# A nanobody against an aryl carrier domain

The target is an aryl carrier domain from Corynebacterium. The binding site combines a largely hydrophobic helical surface with acidic loops. All structures and binding outcomes here are computed predictions, not experimental measurements.

Target sequence: MTYQQSIILHFLSDLFDDEVQPGDNFIDLGGNSITALALEEQLAQKGIQVSINEILSEPIGEWGKRDA

Starting nanobody: QVQLVESGGGLVQPGGSLRLSCAASGISLSTSAYGWYRQAPGKQRELVARSNFRNRLRYADSVKGRFTISRDNDKSTVYLQMNSLKPEDTAVYYCNIQTIDPRRMEKVTSWGQGTQVTVSS

Co-folded model of the target and the binder:
């Protein structure tokens, strides 16, 4: 588990009151496209680059792995 | 303006049952986390039962198998069915509803005023 992945999982676990795992999907946790946009912005404020397409379609453990 | 009103509390004999209701207005339950907490005199408020945003249920060990949390989205109401009540269940029971503010990505918590449950022979 990377440092960045750990930050994301901790943040989402606290937000959704859940034991969020790398294999979980943001939408299945209770997220939606509106909160995905807000999440993208909040992660960017923390120096974490994850696109909205990753948030909406990729398991959390895959976020930030694409070369952008 | 979110408003939560609990009802269904009262005096009951040990072994009895009560069903608590929490009527919610100004909020959509279908996109909310919800729960029941209780506080006995001189004690800290403690979790009784709750659901997260994907309906994963959690219960305090002391109520497992006796209490059931549920909701009815059409009536905007959260329930707590309490069976096999014991004197140690005596407390004020509070409804709790949480939503996510999308602009802040933070939980927003609303509490009811509480309903008294007294289990006494």
């Amino acid at each position: 588990m990377t440092y960045q992945q750990s930050i994301i999982l901790h943040f989402l676990s606290d937000l959704f009151d859940d034991e969020v795992q790398p294999g979980d999907n943001f939408i299945d946790l209770g997220g939606n496209s509106i909160t995905a946009l807000a999440l993208e912005e909040q992660l960017a404020q923390k120096g974490i680059q994850v696109s909205i397409n990753e948030i909406l379609s990729e398991p959390i453990g895959e976020w930030g792995k694409r070369d952008a | 303006q979110v408003q939560l009103v609990e009802s269904g509390g009262g005096l009951v004999q040990p072994g009895g049952s009560l069903r608590l209701s929490c009527a919610a207005s100004g909020i959509s339950l279908s996109t909310s986390a919800y729960g029941w907490y209780r506080q006995a005199p001189g004690k800290q408020r403690e979790l009784v039962a709750r659901s997260n945003f994907r309906n994963r249920l959690r219960y305090a060990d002391s109520v497992k198998g006796r209490f059931t949390i549920s909701r009815d989205n059409d009536k905007s109401t959260v329930y707590l069915q309490m069976n096999s009540l014991k004197p140690e269940d005596t407390a004020v029971y509070y409804c709790n509803i949480q939503t996510i503010d999308p602009r802040r990505m933070e939980k927003v918590t609303s509490w009811g005023q509480g309903t008294q449950v007294t289990v006494s022979s």

Numbering runs sequentially along each chain, without an antibody scheme. Two binder loops form the interface: CDR2 faces mainly the target's aspartates, and CDR3 lies against its helices. Every change is made in the binder, and each trial is compared with the parent, the best design so far.

## The CDR2 and CDR3 contacts

Trial 1. How does changing arginine 54 to methionine and arginine 104 to leucine affect affinity?

Result: Predicted affinity decreases. Binder Arg54 forms salt bridges with target Asp18 and Asp24, which methionine cannot do. Binder Arg104 hydrogen-bonds to target Gln42 through its backbone, so position 54 seems the likelier cause, though the variant cannot be placed reliably.

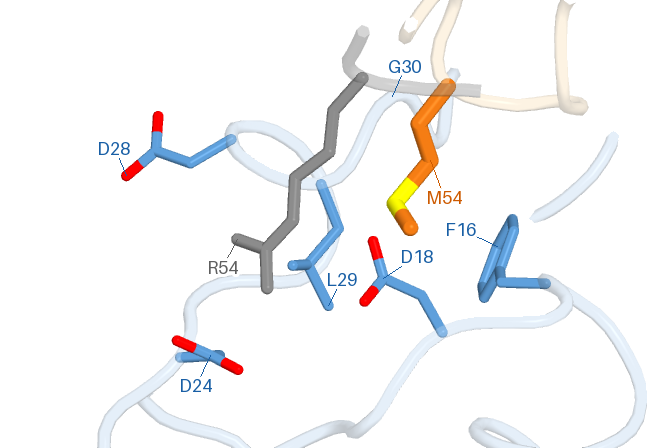
Arginine 54 to methionine near target Asp18 and Asp24, with the old side chain gray, the new one orange and target residues blue. Each close-up shows one of several predicted models, with close polar atoms joined by dashes; the text counts only contacts that most of the models share.

Trial 2. Does changing phenylalanine 53 to asparagine and isoleucine 100 to threonine improve or worsen binding?

Result: It greatly worsens predicted binding. Both original side chains rest on target Phe16, and the isoleucine also meets target Leu15. No clear binding geometry emerges, perhaps because polar replacements cover this oily surface poorly.

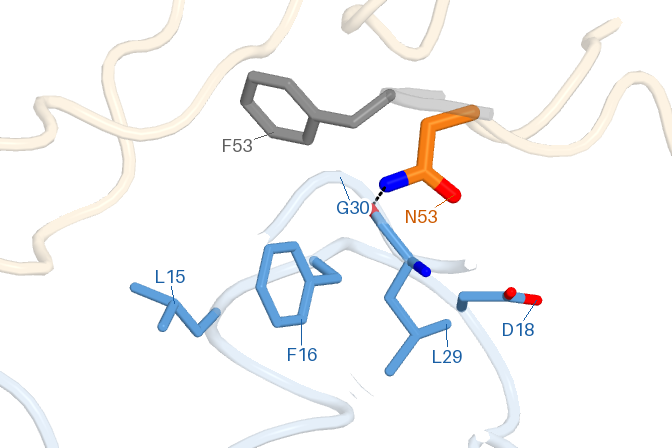
Phenylalanine 53 to asparagine near target Leu15 and Phe16.

Trial 3. What is the net effect of changing isoleucine 100 to aspartate and glutamate 106 to threonine?

Result: A large net loss in predicted binding. Binder Glu106 only grazes target Leu15. The variant's contacts are uncertain, but placing a charge against target Leu15 and Phe16 at position 100 is probably the greater cost.

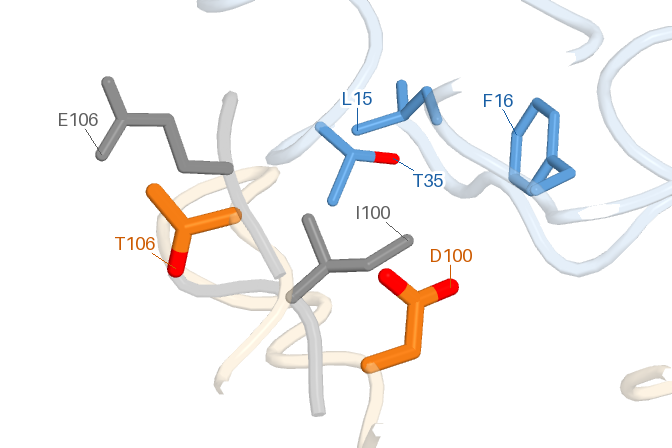
Isoleucine 100 to aspartate and glutamate 106 to threonine near target Leu15 and Phe16.

Trial 4. Which way does binding move on changing arginine 50 to valine and proline 102 to glutamate?

Result: Downward, in the prediction. In the parent, Arg50 pairs with target Asp17 and Pro102 leans on target Ile34. The variant has no dependable pose, and either losing the salt bridge or bringing an acid toward an acidic target could be responsible.

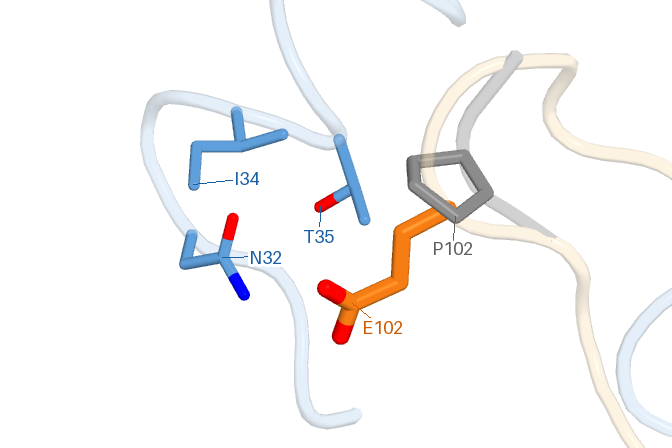
Proline 102 to glutamate near target Ile34.

Trial 5. What happens to affinity on changing asparagine 52 to histidine and isoleucine 100 to threonine?

Result: Predicted affinity falls sharply. Binder Asn52 hydrogen-bonds to target Asp18 and the backbone of target Asp17. The new contacts are unresolved, but this loss shares Thr100 with trial 2, casting suspicion on its hydroxyl in a hydrophobic spot.

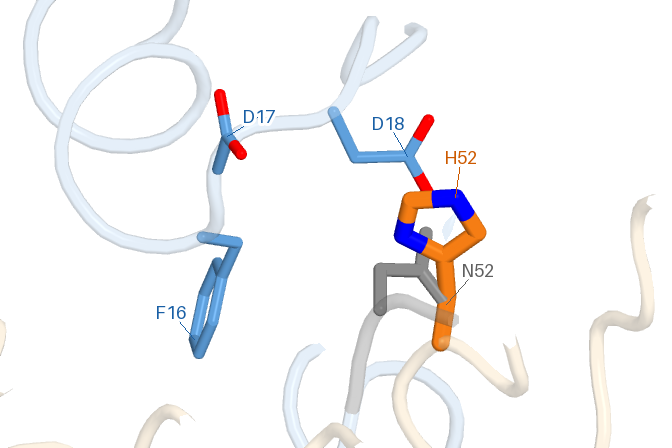
Asparagine 52 to histidine near target Asp17 and Asp18.

Trial 6. Is binding better or worse after changing arginine 56 to glycine and isoleucine 100 to threonine?

Result: Predicted binding is far worse, with no convincing placement. Glycine cannot keep the arginine's salt bridge to target Asp18. Binder Thr100 now accompanies large losses with three different partners, which implicates it without isolating it.

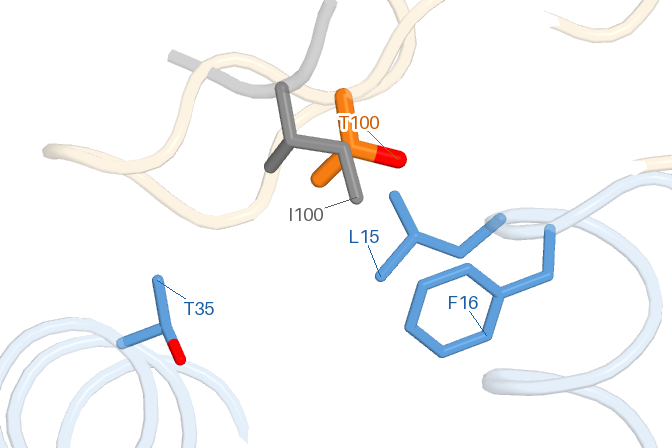
Isoleucine 100 to threonine near target Leu15 and Phe16.

## The aromatic contact and the CDR3 flank

Trial 7. What is the overall effect of changing serine 28 to aspartate and phenylalanine 53 to tryptophan?

Result: A net gain in predicted binding, and both changes carry forward. Binder position 28, in CDR1, has no stable target contact before or after. Tryptophan keeps the packing against target Phe16 and offers a broader ring, but the contacts do not reveal which change helps.

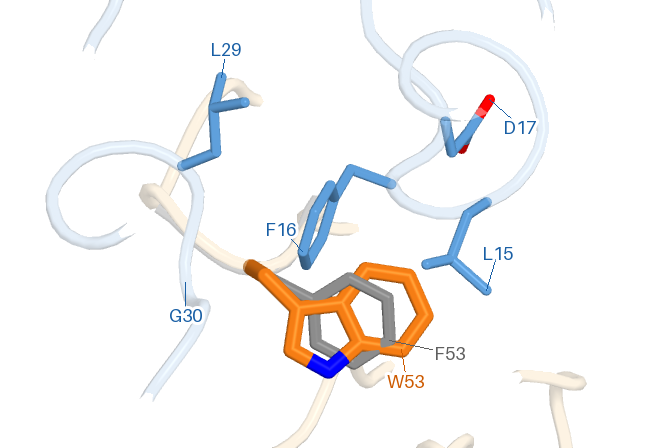
Phenylalanine 53 to tryptophan near target Phe16.

Trial 8. In which direction does binding shift on changing arginine 103 to valine and lysine 107 to arginine?

Result: Upward: predicted binding improves, and both changes join the parent. Either residue at binder position 103 only brushes target Gln42. Binder Arg107 keeps lysine's hydrogen bond to the backbone of target Asp14 but loses its packing against target Leu15, so the contacts leave the gain unexplained.

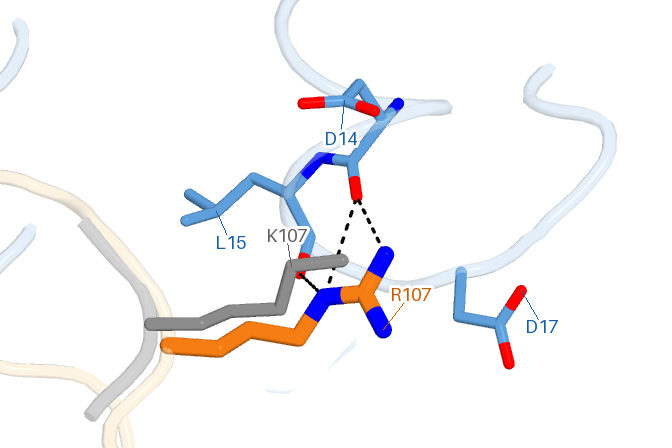
Lysine 107 to arginine near target Asp14 and Leu15.

## Around the target's aspartates

Trial 9. How does affinity respond to changing arginine 50 to histidine and isoleucine 100 to leucine?

Result: Predicted affinity decreases. Binder Leu100 still sits against target Leu15 and Phe16, whereas His50 hardly reaches target Asp17. The salt bridge lost with this shorter, mostly neutral side chain is the likelier cause.

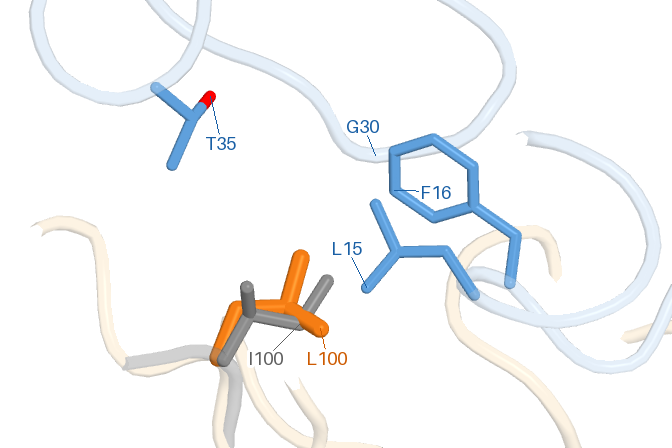
Isoleucine 100 to leucine near target Leu15 and Phe16.

Trial 10. Does changing asparagine 52 to tyrosine and glutamate 106 to alanine help or hurt binding?

Result: It hurts predicted binding. Tyrosine still lies against target Asp17 but lacks asparagine's hydrogen bonds, and a salt bridge that the parent's Arg58 makes to that aspartate disappears. Binder position 106 stays marginal, suggesting that the bulky ring disturbs the polar network.

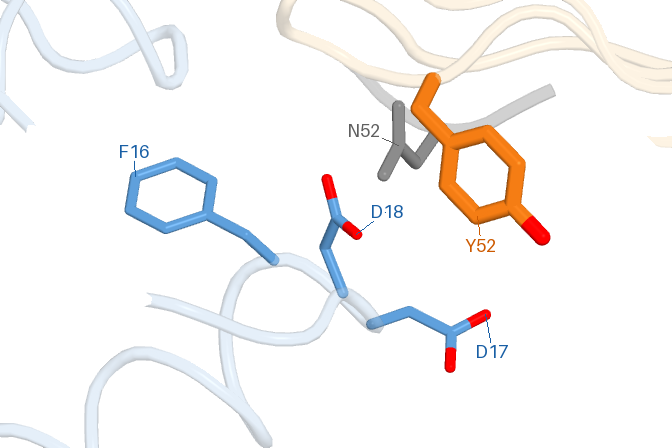
Asparagine 52 to tyrosine near target Asp17 and Asp18.

Trial 11. What is the net effect of changing arginine 56 to proline and arginine 107 to alanine?

Result: A large loss in computed binding, with no trustworthy pose. In the parent, Arg56 pairs with target Asp18 and Arg107 bonds to the backbone of target Asp14. Removing both charges probably weakens attraction to the acidic surface, and proline may also distort CDR2.

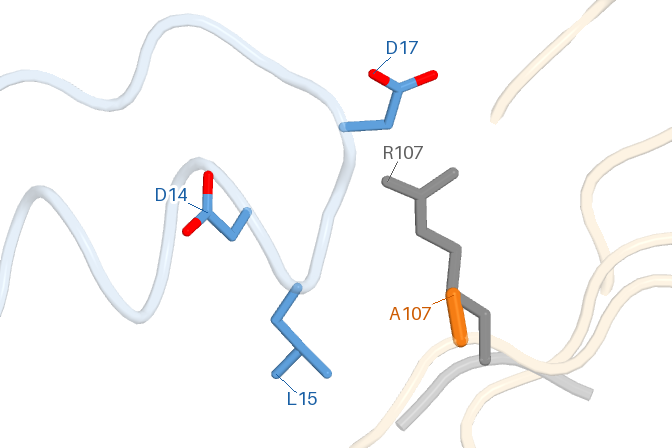
Arginine 107 to alanine near target Asp14 and Asp17.

## The hydrophobic patch

Trial 12. Which way does binding go on changing tryptophan 53 to phenylalanine and methionine 105 to leucine?

Result: Predicted binding goes up, and this variant becomes the parent. The restored phenylalanine still meets target Phe16. Leucine, like methionine, nestles among target Phe11, Thr35, Ala38, Leu39 and Gln42. Its lower flexibility may help, but the unchanged contacts cannot settle that.

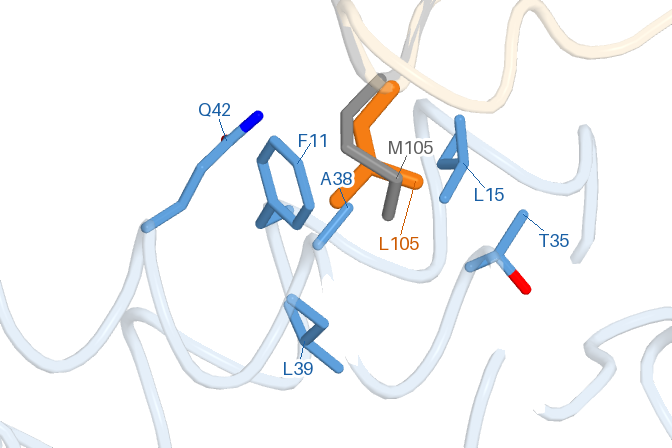
Methionine 105 to leucine near target Phe11, Ala38 and Leu39.

Trial 13. How does changing phenylalanine 53 to methionine and isoleucine 100 to valine affect affinity?

Result: Predicted affinity drops steeply. Both positions keep their packing partners, but binder Asn52 loses its hold on target Asp17, and binder Arg56 loses its salt bridge to target Asp18. Smaller hydrophobic side chains may seat CDR2 differently, with costs for neighboring polar contacts.

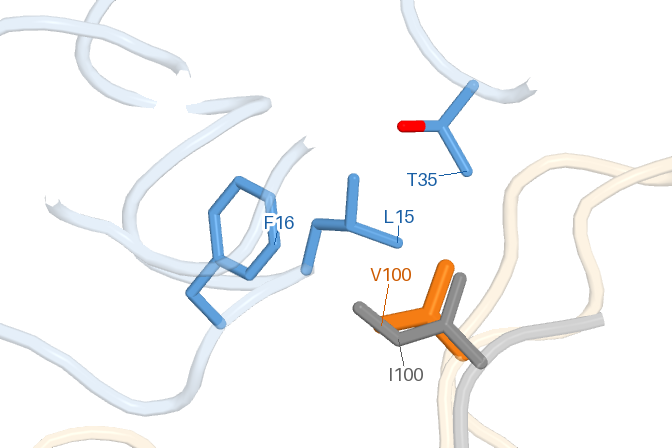
Isoleucine 100 to valine near target Leu15 and Phe16.

## CDR2 and the acidic loop

Trial 14. Does changing arginine 56 to tyrosine and arginine 58 to tyrosine improve or worsen binding?

Result: It worsens predicted binding. The salt bridges to target Asp18 and Asp17 vanish, and neither tyrosine finds a lasting contact. Binder Asn52 also lets go of target Asp17. Neutral rings appear to be poor substitutes for this pair of charges.

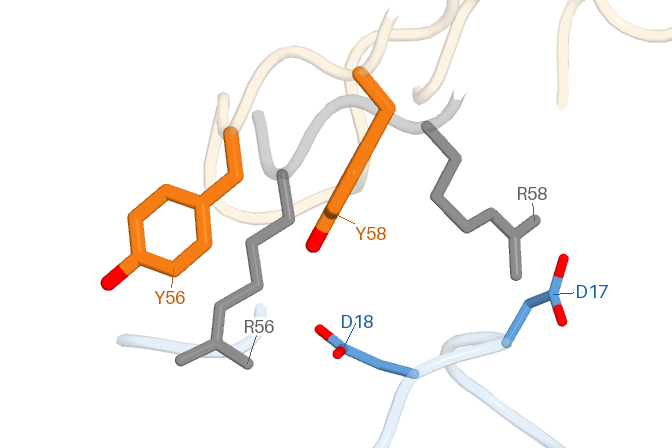
Arginine 56 to tyrosine and arginine 58 to tyrosine near target Asp17 and Asp18.

Trial 15. What is the overall effect of changing asparagine 52 to histidine and arginine 56 to asparagine?

Result: Essentially no net effect is predicted, so the parent stays. Binder His52 keeps the bond to the backbone of target Asp17, while Asn56 gives up the salt bridge to target Asp18. New contacts may compensate: binder Arg54 bonds to the backbones of target Glu19 and Leu29, and binder Arg107 forms a salt bridge with target Asp14.

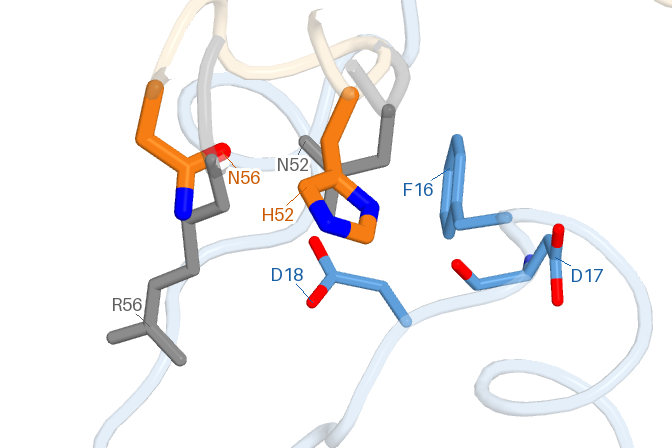
Asparagine 52 to histidine and arginine 56 to asparagine near target Asp17 and Asp18.

Trial 16. In which direction does binding move on changing arginine 50 to tyrosine and phenylalanine 53 to tryptophan?

Result: Downward: modelled binding deteriorates. Tyrosine trades the salt bridge to target Asp17 for a hydrogen bond and packing. Tryptophan still meets target Phe16 and is part of the gain in trial 7, so the missing charge is the stronger suspect.

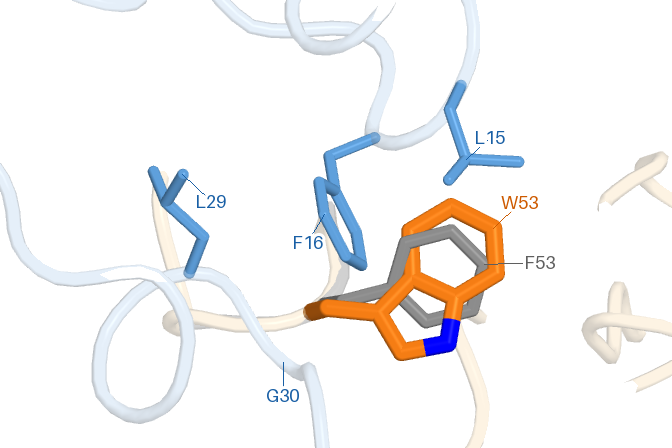
Phenylalanine 53 to tryptophan near target Phe16 and Leu29.

## CDR3 against the helices

Trial 17. What happens to affinity on changing valine 103 to asparagine and arginine 107 to tyrosine?

Result: Predicted affinity decreases greatly, and the binder's placement is uncertain. In the parent, Val103 is peripheral, while Arg107 bonds to the backbones of target Asp14 and Leu15 and lies along target Asp17. A rigid, neutral tyrosine probably cannot reproduce that arrangement.

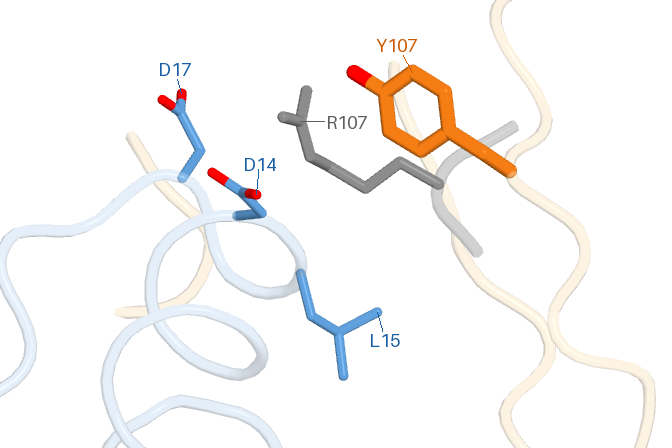
Arginine 107 to tyrosine, laid onto the parent's pose, near target Asp14, Leu15 and Asp17.

Trial 18. Is binding better or worse after changing proline 102 to serine and leucine 105 to tyrosine?

Result: Predicted binding is much worse. Serine may loosen CDR3 where proline meets target Ile34, and tyrosine may overfill the space by target Phe11 and Leu39. Without a reliable structure for the variant, both explanations remain tentative.

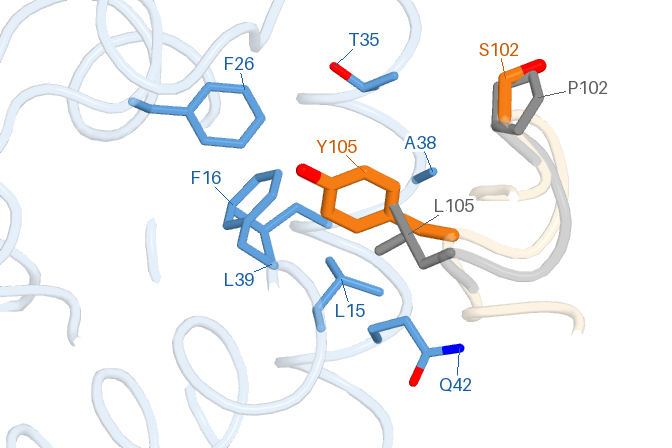
Leucine 105 to tyrosine and proline 102 to serine near target Thr35, Ala38 and Leu39.

## The whole interface

The best design comes from trial 12. It is predicted to bind far better than the start, with a confidently modelled interface. It carries serine 28 to aspartate, arginine 103 to valine, methionine 105 to leucine and lysine 107 to arginine.

Final nanobody: QVQLVESGGGLVQPGGSLRLSCAASGIDLSTSAYGWYRQAPGKQRELVARSNFRNRLRYADSVKGRFTISRDNDKSTVYLQMNSLKPEDTAVYYCNIQTIDPVRLERVTSWGQGTQVTVSS

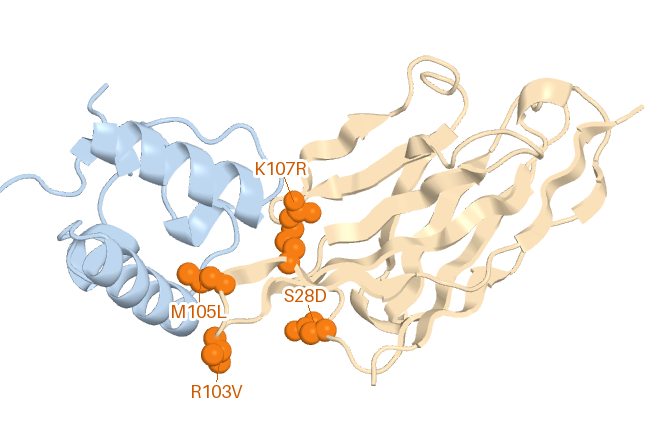
The final complex, with the target pale blue, the binder pale orange and side chains that differ from the start as orange spheres.

Because the changes come in pairs, preferences at single positions are inferences. On the target's hydrophobic patch, the predictions favor an aromatic ring at binder position 53, isoleucine at 100, proline at 102 and an aliphatic side chain such as leucine at 105.

Toward the target's aspartates, they favor arginines at binder positions 50, 54, 56, 58 and 107, and a compact hydrogen-bonding residue at 52. Binder Arg56 looks replaceable when other contacts compensate.

The predictions argue against polar or smaller side chains at binder positions 53 and 100, against tyrosine at 52, 105 or 107, and against stripping positive charge from the residues that grip the acidic surface.